Nanobody mutants against the FAD assembly factor SdhE

Target, SdhE: MADETELKRLYWHSRRGMLELDVLLVPFVQEVYPGLDAEDQARFRKLLECEDQDMFGWFMQRGEPEDADLRRMVRMILDRVQPD

Starting binder, a 126-residue nanobody: QVQLVESGGGLVQAGGSLRLSCAASGNLYDINIYGWYRQTPGSQRELVATIPLRAGKSAGNTNYVDSVKGRFTISGDNAKNTVYLQMSSLKPEDTAVYYCNLENYDEGRLTVYMYWGQGTQVTVSS

Structure prediction before any mutation:
Amino acid sequence: MADETELKRLYWHSRRGMLELDVLLVPFVQEVYPGLDAEDQARFRKLLECEDQDMFGWFMQRGEPEDADLRRMVRMILDRVQPD
Amino acid sequence: QVQLVESGGGLVQAGGSLRLSCAASGNLYDINIYGWYRQTPGSQRELVATIPLRAGKSAGNTNYVDSVKGRFTISGDNAKNTVYLQMSSLKPEDTAVYYCNLENYDEGRLTVYMYWGQGTQVTVSS
Repeated sequence: MADETELKRLYWHSRRGMLELDVLLVPFVQEVYPGLDAEDQARFRKLLECEDQDMFGWFMQRGEPEDADLRRMVRMILDRVQPD
Repeated sequence: QVQLVESGGGLVQAGGSLRLSCAASGNLYDINIYGWYRQTPGSQRELVATIPLRAGKSAGNTNYVDSVKGRFTISGDNAKNTVYLQMSSLKPEDTAVYYCNLENYDEGRLTVYMYWGQGTQVTVSS
């Protein structure tokens, strides 16, 4: 179970001020993160430590991360918003 | 519910120009992230440019991949729910199917809806 204080911190960390990222990260923190297992929660926290320009490249340009943990999270976030 | 229709593709000689349009129809929430993507056979779909549009606001910051900076311009017309890609100084390597993408964000429900158009072919001959 995720701690309420932790969720508030993650919510604020997910708001990057760049709409392309915010529309993907903020809903994921609110709707998906609490139900993830501990390993995937740690992977998501690792993703939030990355720079905005790197995440823009992964989310918008589909330039997959070399790190397997980051790649798993990026795919999970994008799969959630894909049609069908 | 929401449909995207691209137009403006075609055959053009190197150095020429084309203007692509993408019209969104249906009921849209206020925050819309439009993108143009392109794809050649055997390759992954590649981002070209993005533009955030919000109802009643100026367009947000545009973003471009390096290979098109200075040659392509993305713009939007909120009143028509339409975005454009003005392509200038076209090169044979710009030949691809160009797809419009929309991420329509319902801030109240914290939900993003993603849509793709059918694509429009751009062919640049040498």

The site is mostly helical. In the starting model, target L19 and E20 meet binder I33 in CDR1 and the CDR2 region, with binder T50 and N63 hydrogen bonding to E20. Target F56, M60 and Q61 face the framework around binder Y37 and L47. CDR3 covers target V23, P27 and Q30 and reaches V81 and P83 in the target's C-terminal tail.

All structures and binding effects here are computed, not measured, and may be mistaken. Numbering is sequential along each chain and follows no antibody scheme. Every change is in the binder, and each mutant is built on and compared with the parent, the best design up to that point.

Mutant 1. A59G removes a methyl group in CDR2, where A59 has no lasting contact with the target. In the prediction, the mutant seems to bind much more strongly than the parent. G59 makes no lasting contact either, so contacts do not explain the gain. Glycine may let the loop adopt a backbone shape that is awkward for alanine. The change is carried forward.

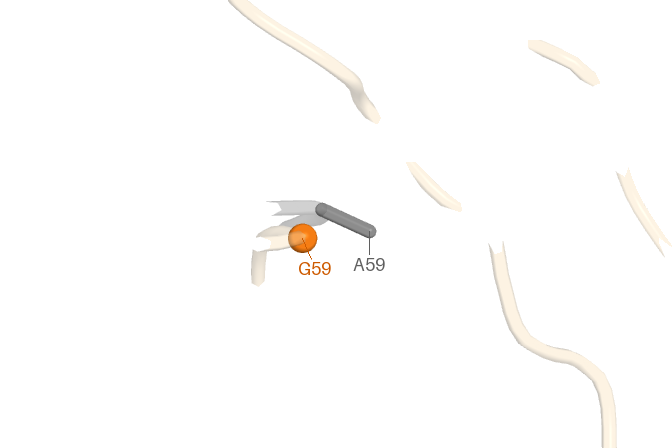
A59G, with no target residue near enough to draw; in the close-ups, old side chains are gray, new ones orange and target residues blue. In every panel, a dashed line is a polar contact in that particular model; the discussion ignores those that don't recur across predictions.

Mutant 2. P52L replaces the CDR2 proline that rests against target L19 and E20. The predicted effect is a large reduction in affinity. The mutant cannot be placed reliably on the target, so its contacts are unknown. Leucine is still hydrophobic, but it is longer and does not restrain the backbone, and either difference could upset the fit. P52 stays.

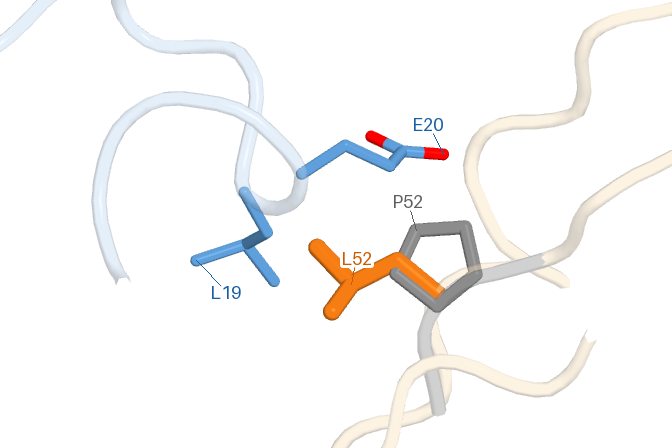
P52L, overlaid on the parent's pose, with target L19 and E20.

Mutant 3. Y115T shortens a residue at the end of CDR3 that only grazes target D84. As modelled, the binder falls far short of the parent. Again no dependable pose emerges, and the faint contact made by Y115 does not account for so large an effect. The change is set aside.

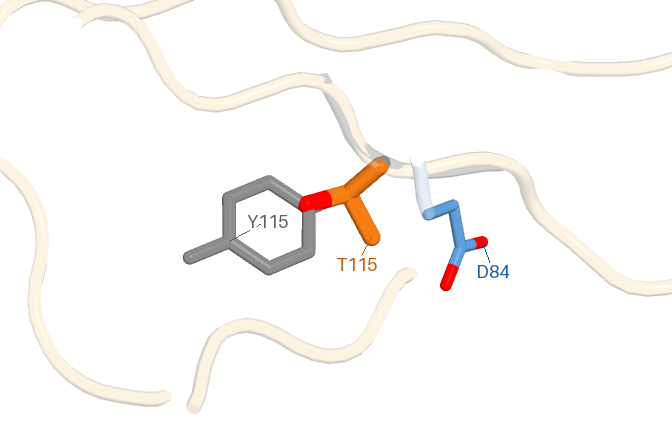
Y115T, overlaid on the parent's pose, with target D84.

Mutant 4. E103M and D106N remove two negative charges from CDR3. E103 brushes target V23 and M60, while D106 has no regular partner on the target. The affinity prediction is an improvement over the parent. M103 settles against target M60, and N106 remains out of contact. A flexible nonpolar chain plausibly suits this hydrophobic spot better than a carboxylate, although this mutant alone cannot divide the credit. Both changes are kept.

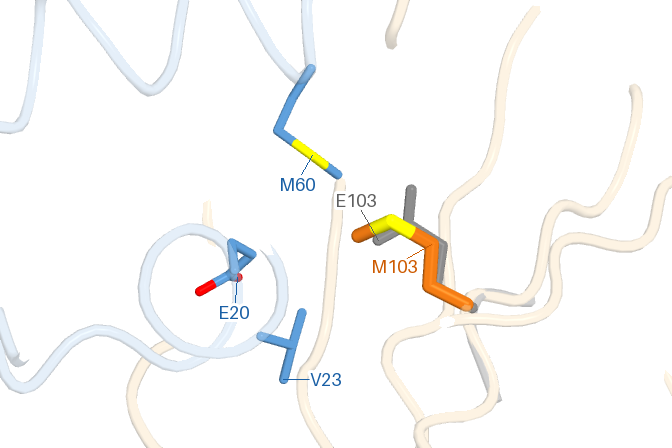
E103M with target E20, V23 and M60.

Mutant 5. M103E restores glutamate in place of the methionine lying against target M60, leaving N106 as it is. Relative to the parent, the predicted interaction is much weaker. E103 once more only skims V23 and M60. This isolates position 103 and points to methionine as the useful part of the previous pair. Glutamate is probably costly to shield from water here, and it may also be repelled by nearby target E20. M103 stays.

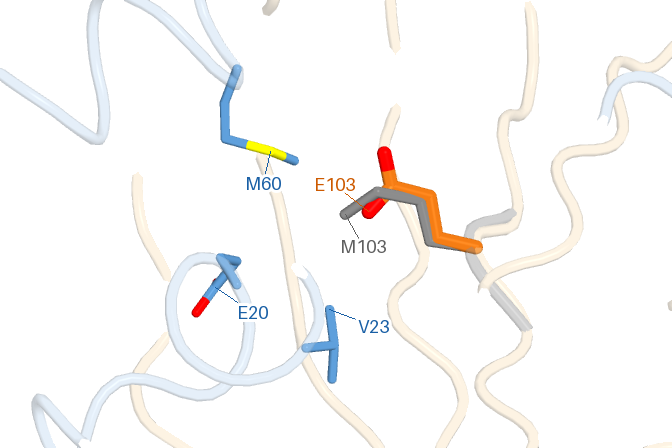
M103E with target E20, V23 and M60.

Mutant 6. Y105N exchanges a CDR3 aromatic ring, which covers target V23 and P27, for a small amide. By the calculation, this appears to compromise binding severely. N105 still reaches V23 but loses P27, and a new contact between binder I31 and V23 does not compensate. The broad ring likely covers this nonpolar stretch of helix in a way that a short polar group cannot. Y105 stays.

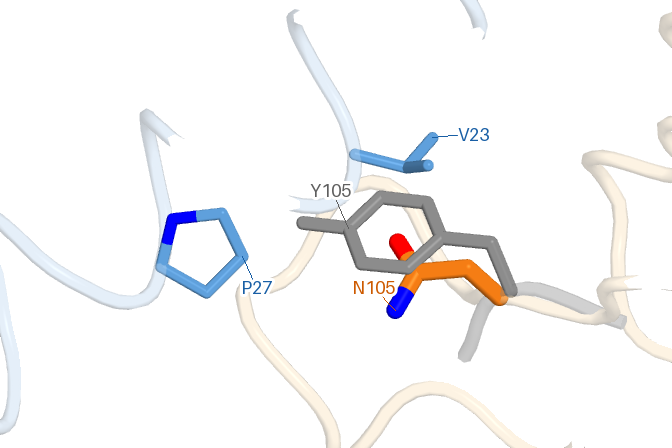
Y105N with target V23 and P27.

Mutant 7. Y115T returns, now on a parent carrying M103 and N106, in which Y115 makes no consistent target contact. This time the mutant seems, in the model, to bind more strongly than the parent. T115 itself only grazes target D84, but binder Q1 now lies against D84 and the backbone of binder V2 hydrogen bonds to it. Binder I31 also gains target V23. Removing the ring may give the nanobody's N-terminus room to meet the target's tail. Since the same change fared badly in mutant 3, any benefit seems to depend on the rest of CDR3. T115 is carried forward.

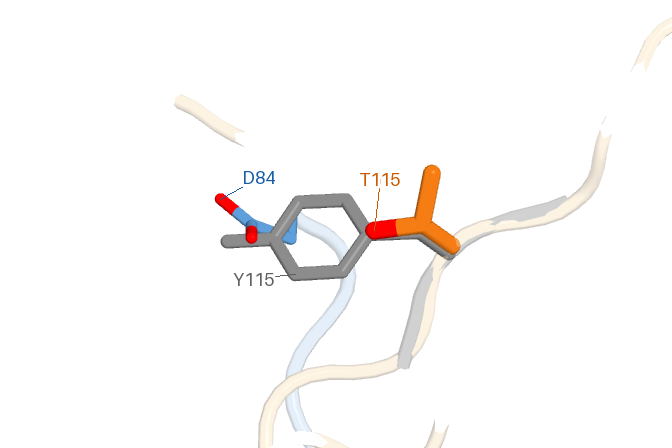
Y115T with target D84.

Mutant 8. T50I swaps a hydroxyl for hydrocarbon at the CDR2 residue that hydrogen bonds to target E20. The change is predicted to be affinity-reducing. I50 touches target F56 and M60 instead. Binder N63 also loses its bond to E20, and binder I31 leaves V23. The added nonpolar contact apparently does not repay the cost of depriving an interface carboxylate of its polar partners. T50 stays.

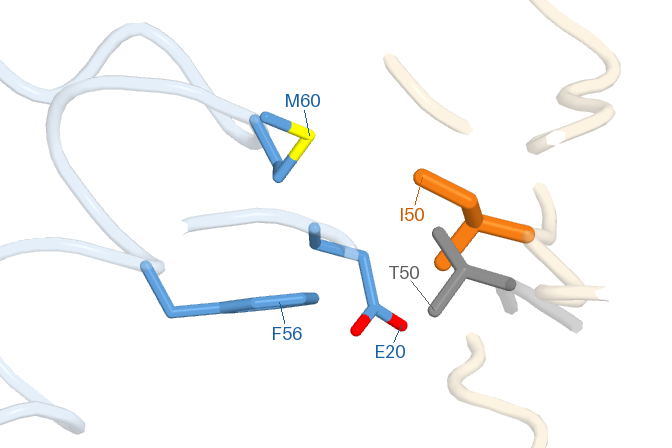
T50I with target E20, F56 and M60.

Mutant 9. I33T and T115K are made together. I33 in CDR1 sits against target L19, E20 and V23, and T115 lightly touches target D84. The modelled binder underperforms the parent. T33 keeps only E20, while binder I31 loses V23 and binder R54 loses L19. K115 comes up against D84, and other contacts appear, including a backbone hydrogen bond from binder L110 to target R80. Thinner hydrophobic cover over L19 and V23 may outweigh these additions, but the two changes are not separated. Neither is kept.

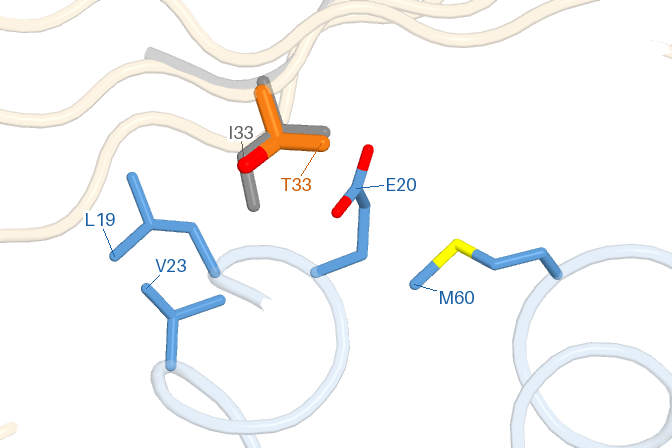
I33T with target L19, E20, V23 and M60.

Mutant 10. P52I puts a β-branched side chain in place of the proline beside target L19 and E20. The affinity prediction is a steep decline from the parent. I52 touches the same residues, yet contacts elsewhere drop away: binder R54 with L19, I31 with V23 and Q1 with D84. Together with P52L, this suggests that hydrophobicity is not enough, and that proline's compact ring helps set the shape of CDR2. P52 stays.

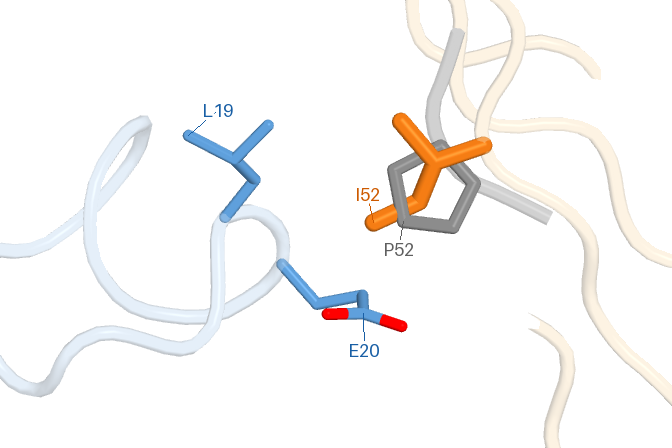
P52I with target L19 and E20.

Mutant 11. P52I is combined with L110Q. P52 contacts target L19 and E20, and L110 in CDR3 lies across target P27, Q30 and E31. Relative to the parent, the pair makes the computed interaction far weaker. Q110 retains P27 and E31 and hydrogen bonds to Q30, and binder V112 gains target L24. I52 keeps the proline's partners, but binder I33 loses L19 and T50 loses its bond to E20. P52I causes a large decline by itself, so all that can be said of glutamine is that it does not rescue the design. Both changes are dropped.

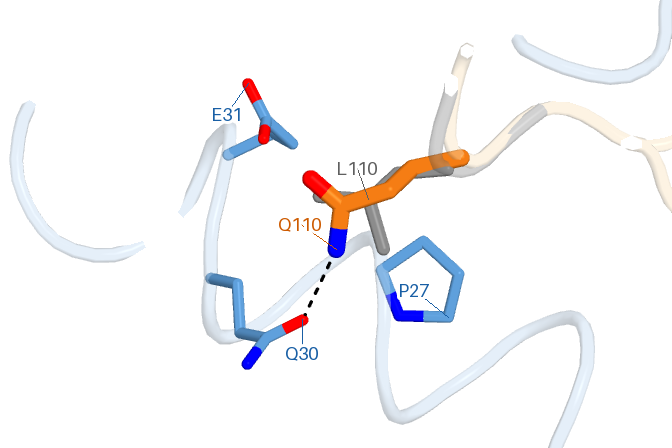
L110Q with target P27, Q30 and E31.

Mutant 12. I31V trims one carbon from a CDR1 residue touching target L19 and V23. In the calculation, the change appears neutral for binding. V31 holds both contacts, so a slightly smaller branched hydrophobe seems sufficient. With no gain, the parent keeps I31.

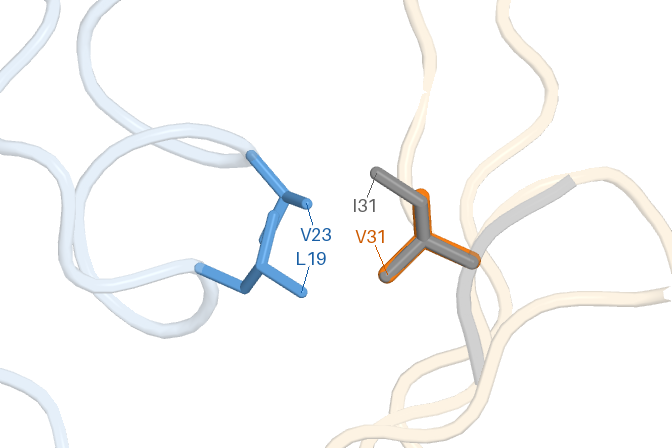
I31V with target L19 and V23.

Mutant 13. G59D adds an acidic side chain where the glycine now just skirts target L19. The mutant seems to bind about as strongly as the parent in the prediction. D59 forms no persistent contact, and binder I31 slips off L19 at no evident cost. Glycine is therefore not the only option here. Aspartate tolerates some turn conformations better than alanine does, which could reconcile this result with mutant 1, but that is conjecture. G59 stays.

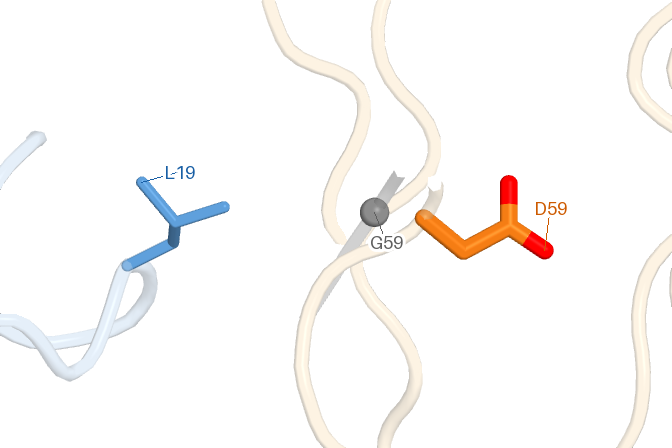
G59D with target L19.

Mutant 14. V112A shrinks a CDR3 residue whose side chain meets target V23 and V81 and whose backbone hydrogen bonds to that of target Q82. The expected effect is reduced affinity. A112 preserves the backbone bond but loses both valines, while binder M103 picks up target L24. The valine side chain probably matters because it fills the space between the target's helix and tail. V112 stays.

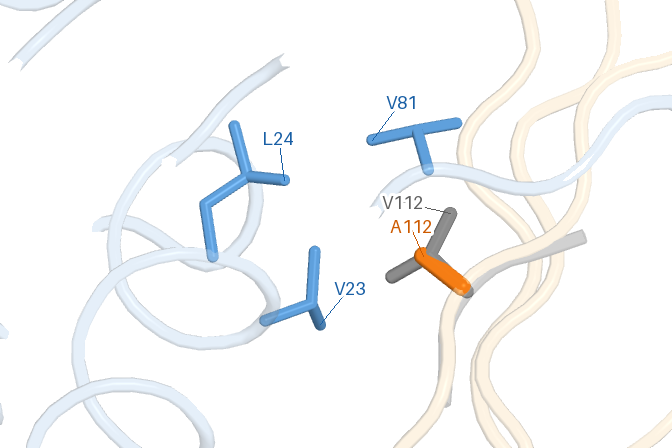
V112A with target V23, L24 and V81.

Mutant 15. Y105F and Y113G alter two CDR3 tyrosines. Y105 covers target V23 and P27, and Y113 lies along target Q82 and D84. The binder is predicted to perform far below the parent. F105 keeps both contacts, whereas G113 makes no stable one. Binder Q1 and V2 let go of D84 and T111 leaves Q82, although M103 and V112 add contacts on the helix. Y113G is the likelier culprit, since glycine removes the ring and may loosen the strand that pairs with the tail, but neither change is tested alone. Both are discarded.

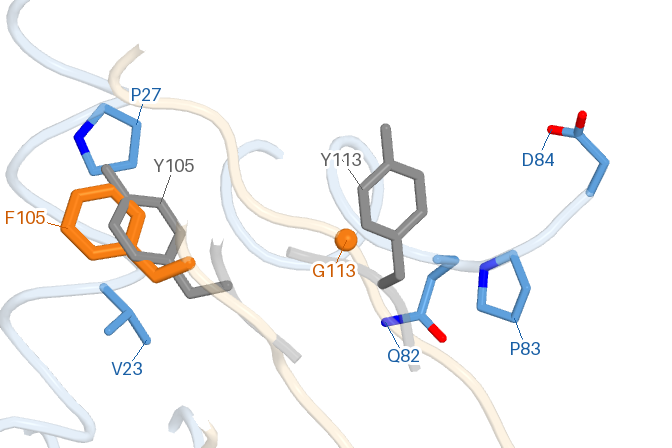
Y105F and Y113G with target V23, P27, Q82, P83 and D84.

Mutant 16. L110E places a negative charge on the residue spanning target P27, Q30 and E31. The computed affinity shows a sharp decline from the parent. E110 is left touching only E31. The likely reasons are lost nonpolar cover over P27 and repulsion between the two glutamates. L110 stays.

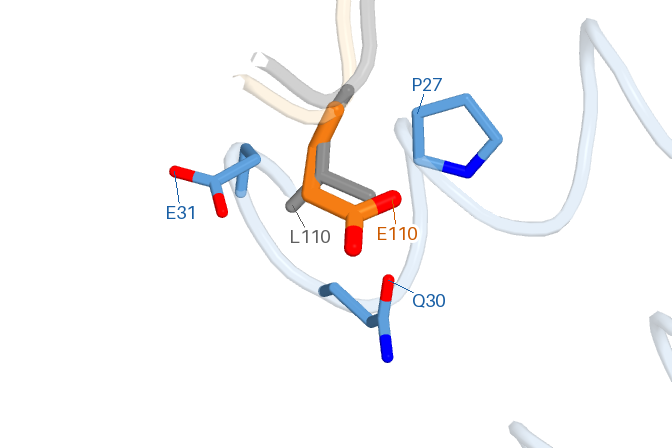
L110E with target P27, Q30 and E31.

Mutant 17. T50H and G59Y bring two rings into CDR2. T50 hydrogen bonds to target E20, and G59 is only marginally in touch with target L19. Relative to the parent, the modelled interaction is weaker. H50 contacts target M60 and makes no bond to E20. Y59 reaches L19 and binder M103 gains L24, but R54 loses L19 and I31 loses V23. As with T50I, the decline accompanies loss of the bond from position 50 to E20, though the tyrosine may contribute. Neither change is kept.

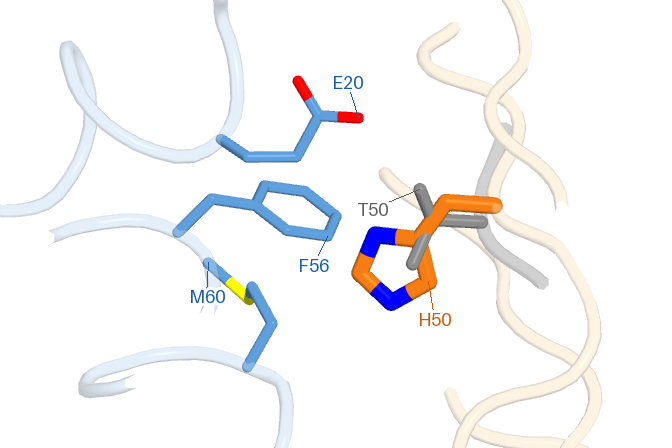
T50H with target E20, F56 and M60.

Mutant 18. I33R and T50N change two residues next to target E20. I33 contacts it along with target L19 and V23, and T50 hydrogen bonds to it. By the calculation, binding appears badly compromised. No trustworthy pose results, so there are no new contacts to read. Arginine and asparagine could each pair with a glutamate in principle, but a long charged chain may fit poorly against L19 and V23, and asparagine may not reproduce threonine's geometry. The blame cannot be assigned, and both changes are dropped.

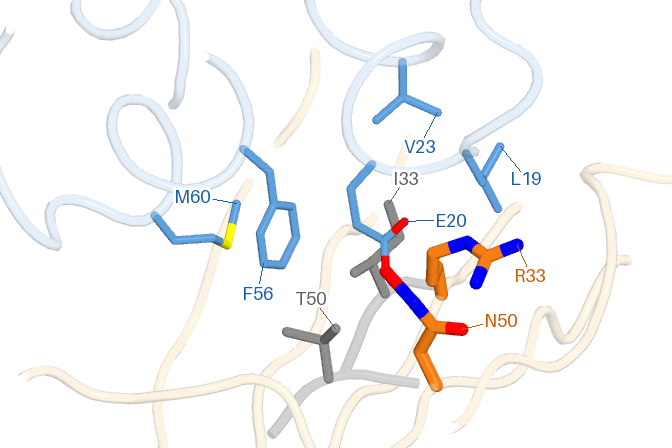
I33R and T50N with target L19, E20, V23, F56 and M60.

Mutant 19. L110W enlarges the side chain lying over target P27, Q30 and E31. The prediction is that the mutant binds about as strongly as the parent. W110 keeps these contacts and adds a hydrogen bond from its backbone to target R80, without a net benefit. Set beside L110E, this suggests that the position has room for bulk and favors a nonpolar surface. L110 stays.

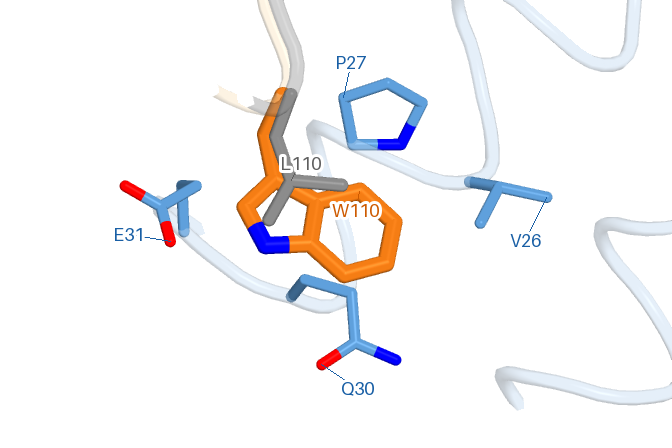
L110W with target V26, P27, Q30 and E31.

The best design overall is mutant 7, which carries A59G, E103M, D106N and Y115T. It is predicted to bind far more strongly than the starting nanobody, and its interface is modelled with confidence.

Final binder: QVQLVESGGGLVQAGGSLRLSCAASGNLYDINIYGWYRQTPGSQRELVATIPLRAGKSGGNTNYVDSVKGRFTISGDNAKNTVYLQMSSLKPEDTAVYYCNLMNYNEGRLTVYMTWGQGTQVTVSS

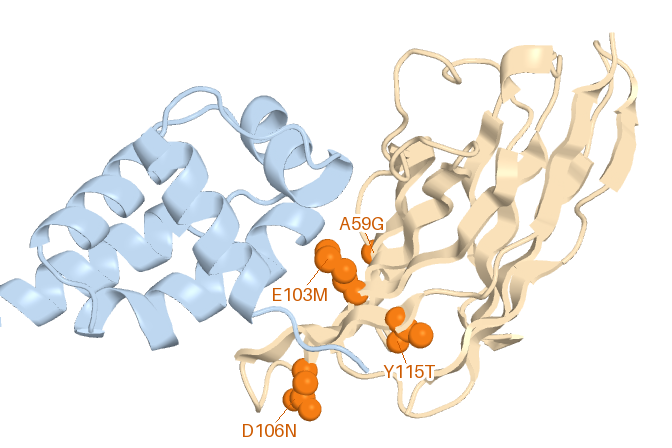
The final complex, with the target in pale blue, the binder in pale orange and side chains that differ from the start as orange spheres.

The predictions favor a binder that covers the target's nonpolar surface while giving target E20 polar partners. Over target L19 and V23, that means branched hydrophobes: isoleucine or valine at binder 31, and probably isoleucine at 33. They favor methionine at 103 against target M60, an aromatic ring at 105 over V23 and P27, leucine or tryptophan at 110, and valine at 112 between V23 and V81. Threonine is preferred at 50, where it joins N63 in hydrogen bonding to E20, and proline at 52. Binder Y37 and L47 hold the region around target M60, though neither is varied.

At the target's tail, the favored model pairs the backbone of binder V112 and M114 with Q82 and D84, supported by T111, Y113 and the N-terminus. Threonine at 115 helps only in the background containing M103 and N106. Position 59 does better with glycine than with alanine, and also accepts aspartate.

The predictions argue against glutamate at 103 or 110, smaller side chains such as asparagine at 105 and alanine at 112, and replacing P52 or T50. From paired changes only, they also caution against polar residues at 33 and glycine at 113. An added contact is not enough by itself, since several mutants gain one and still rank below their parent.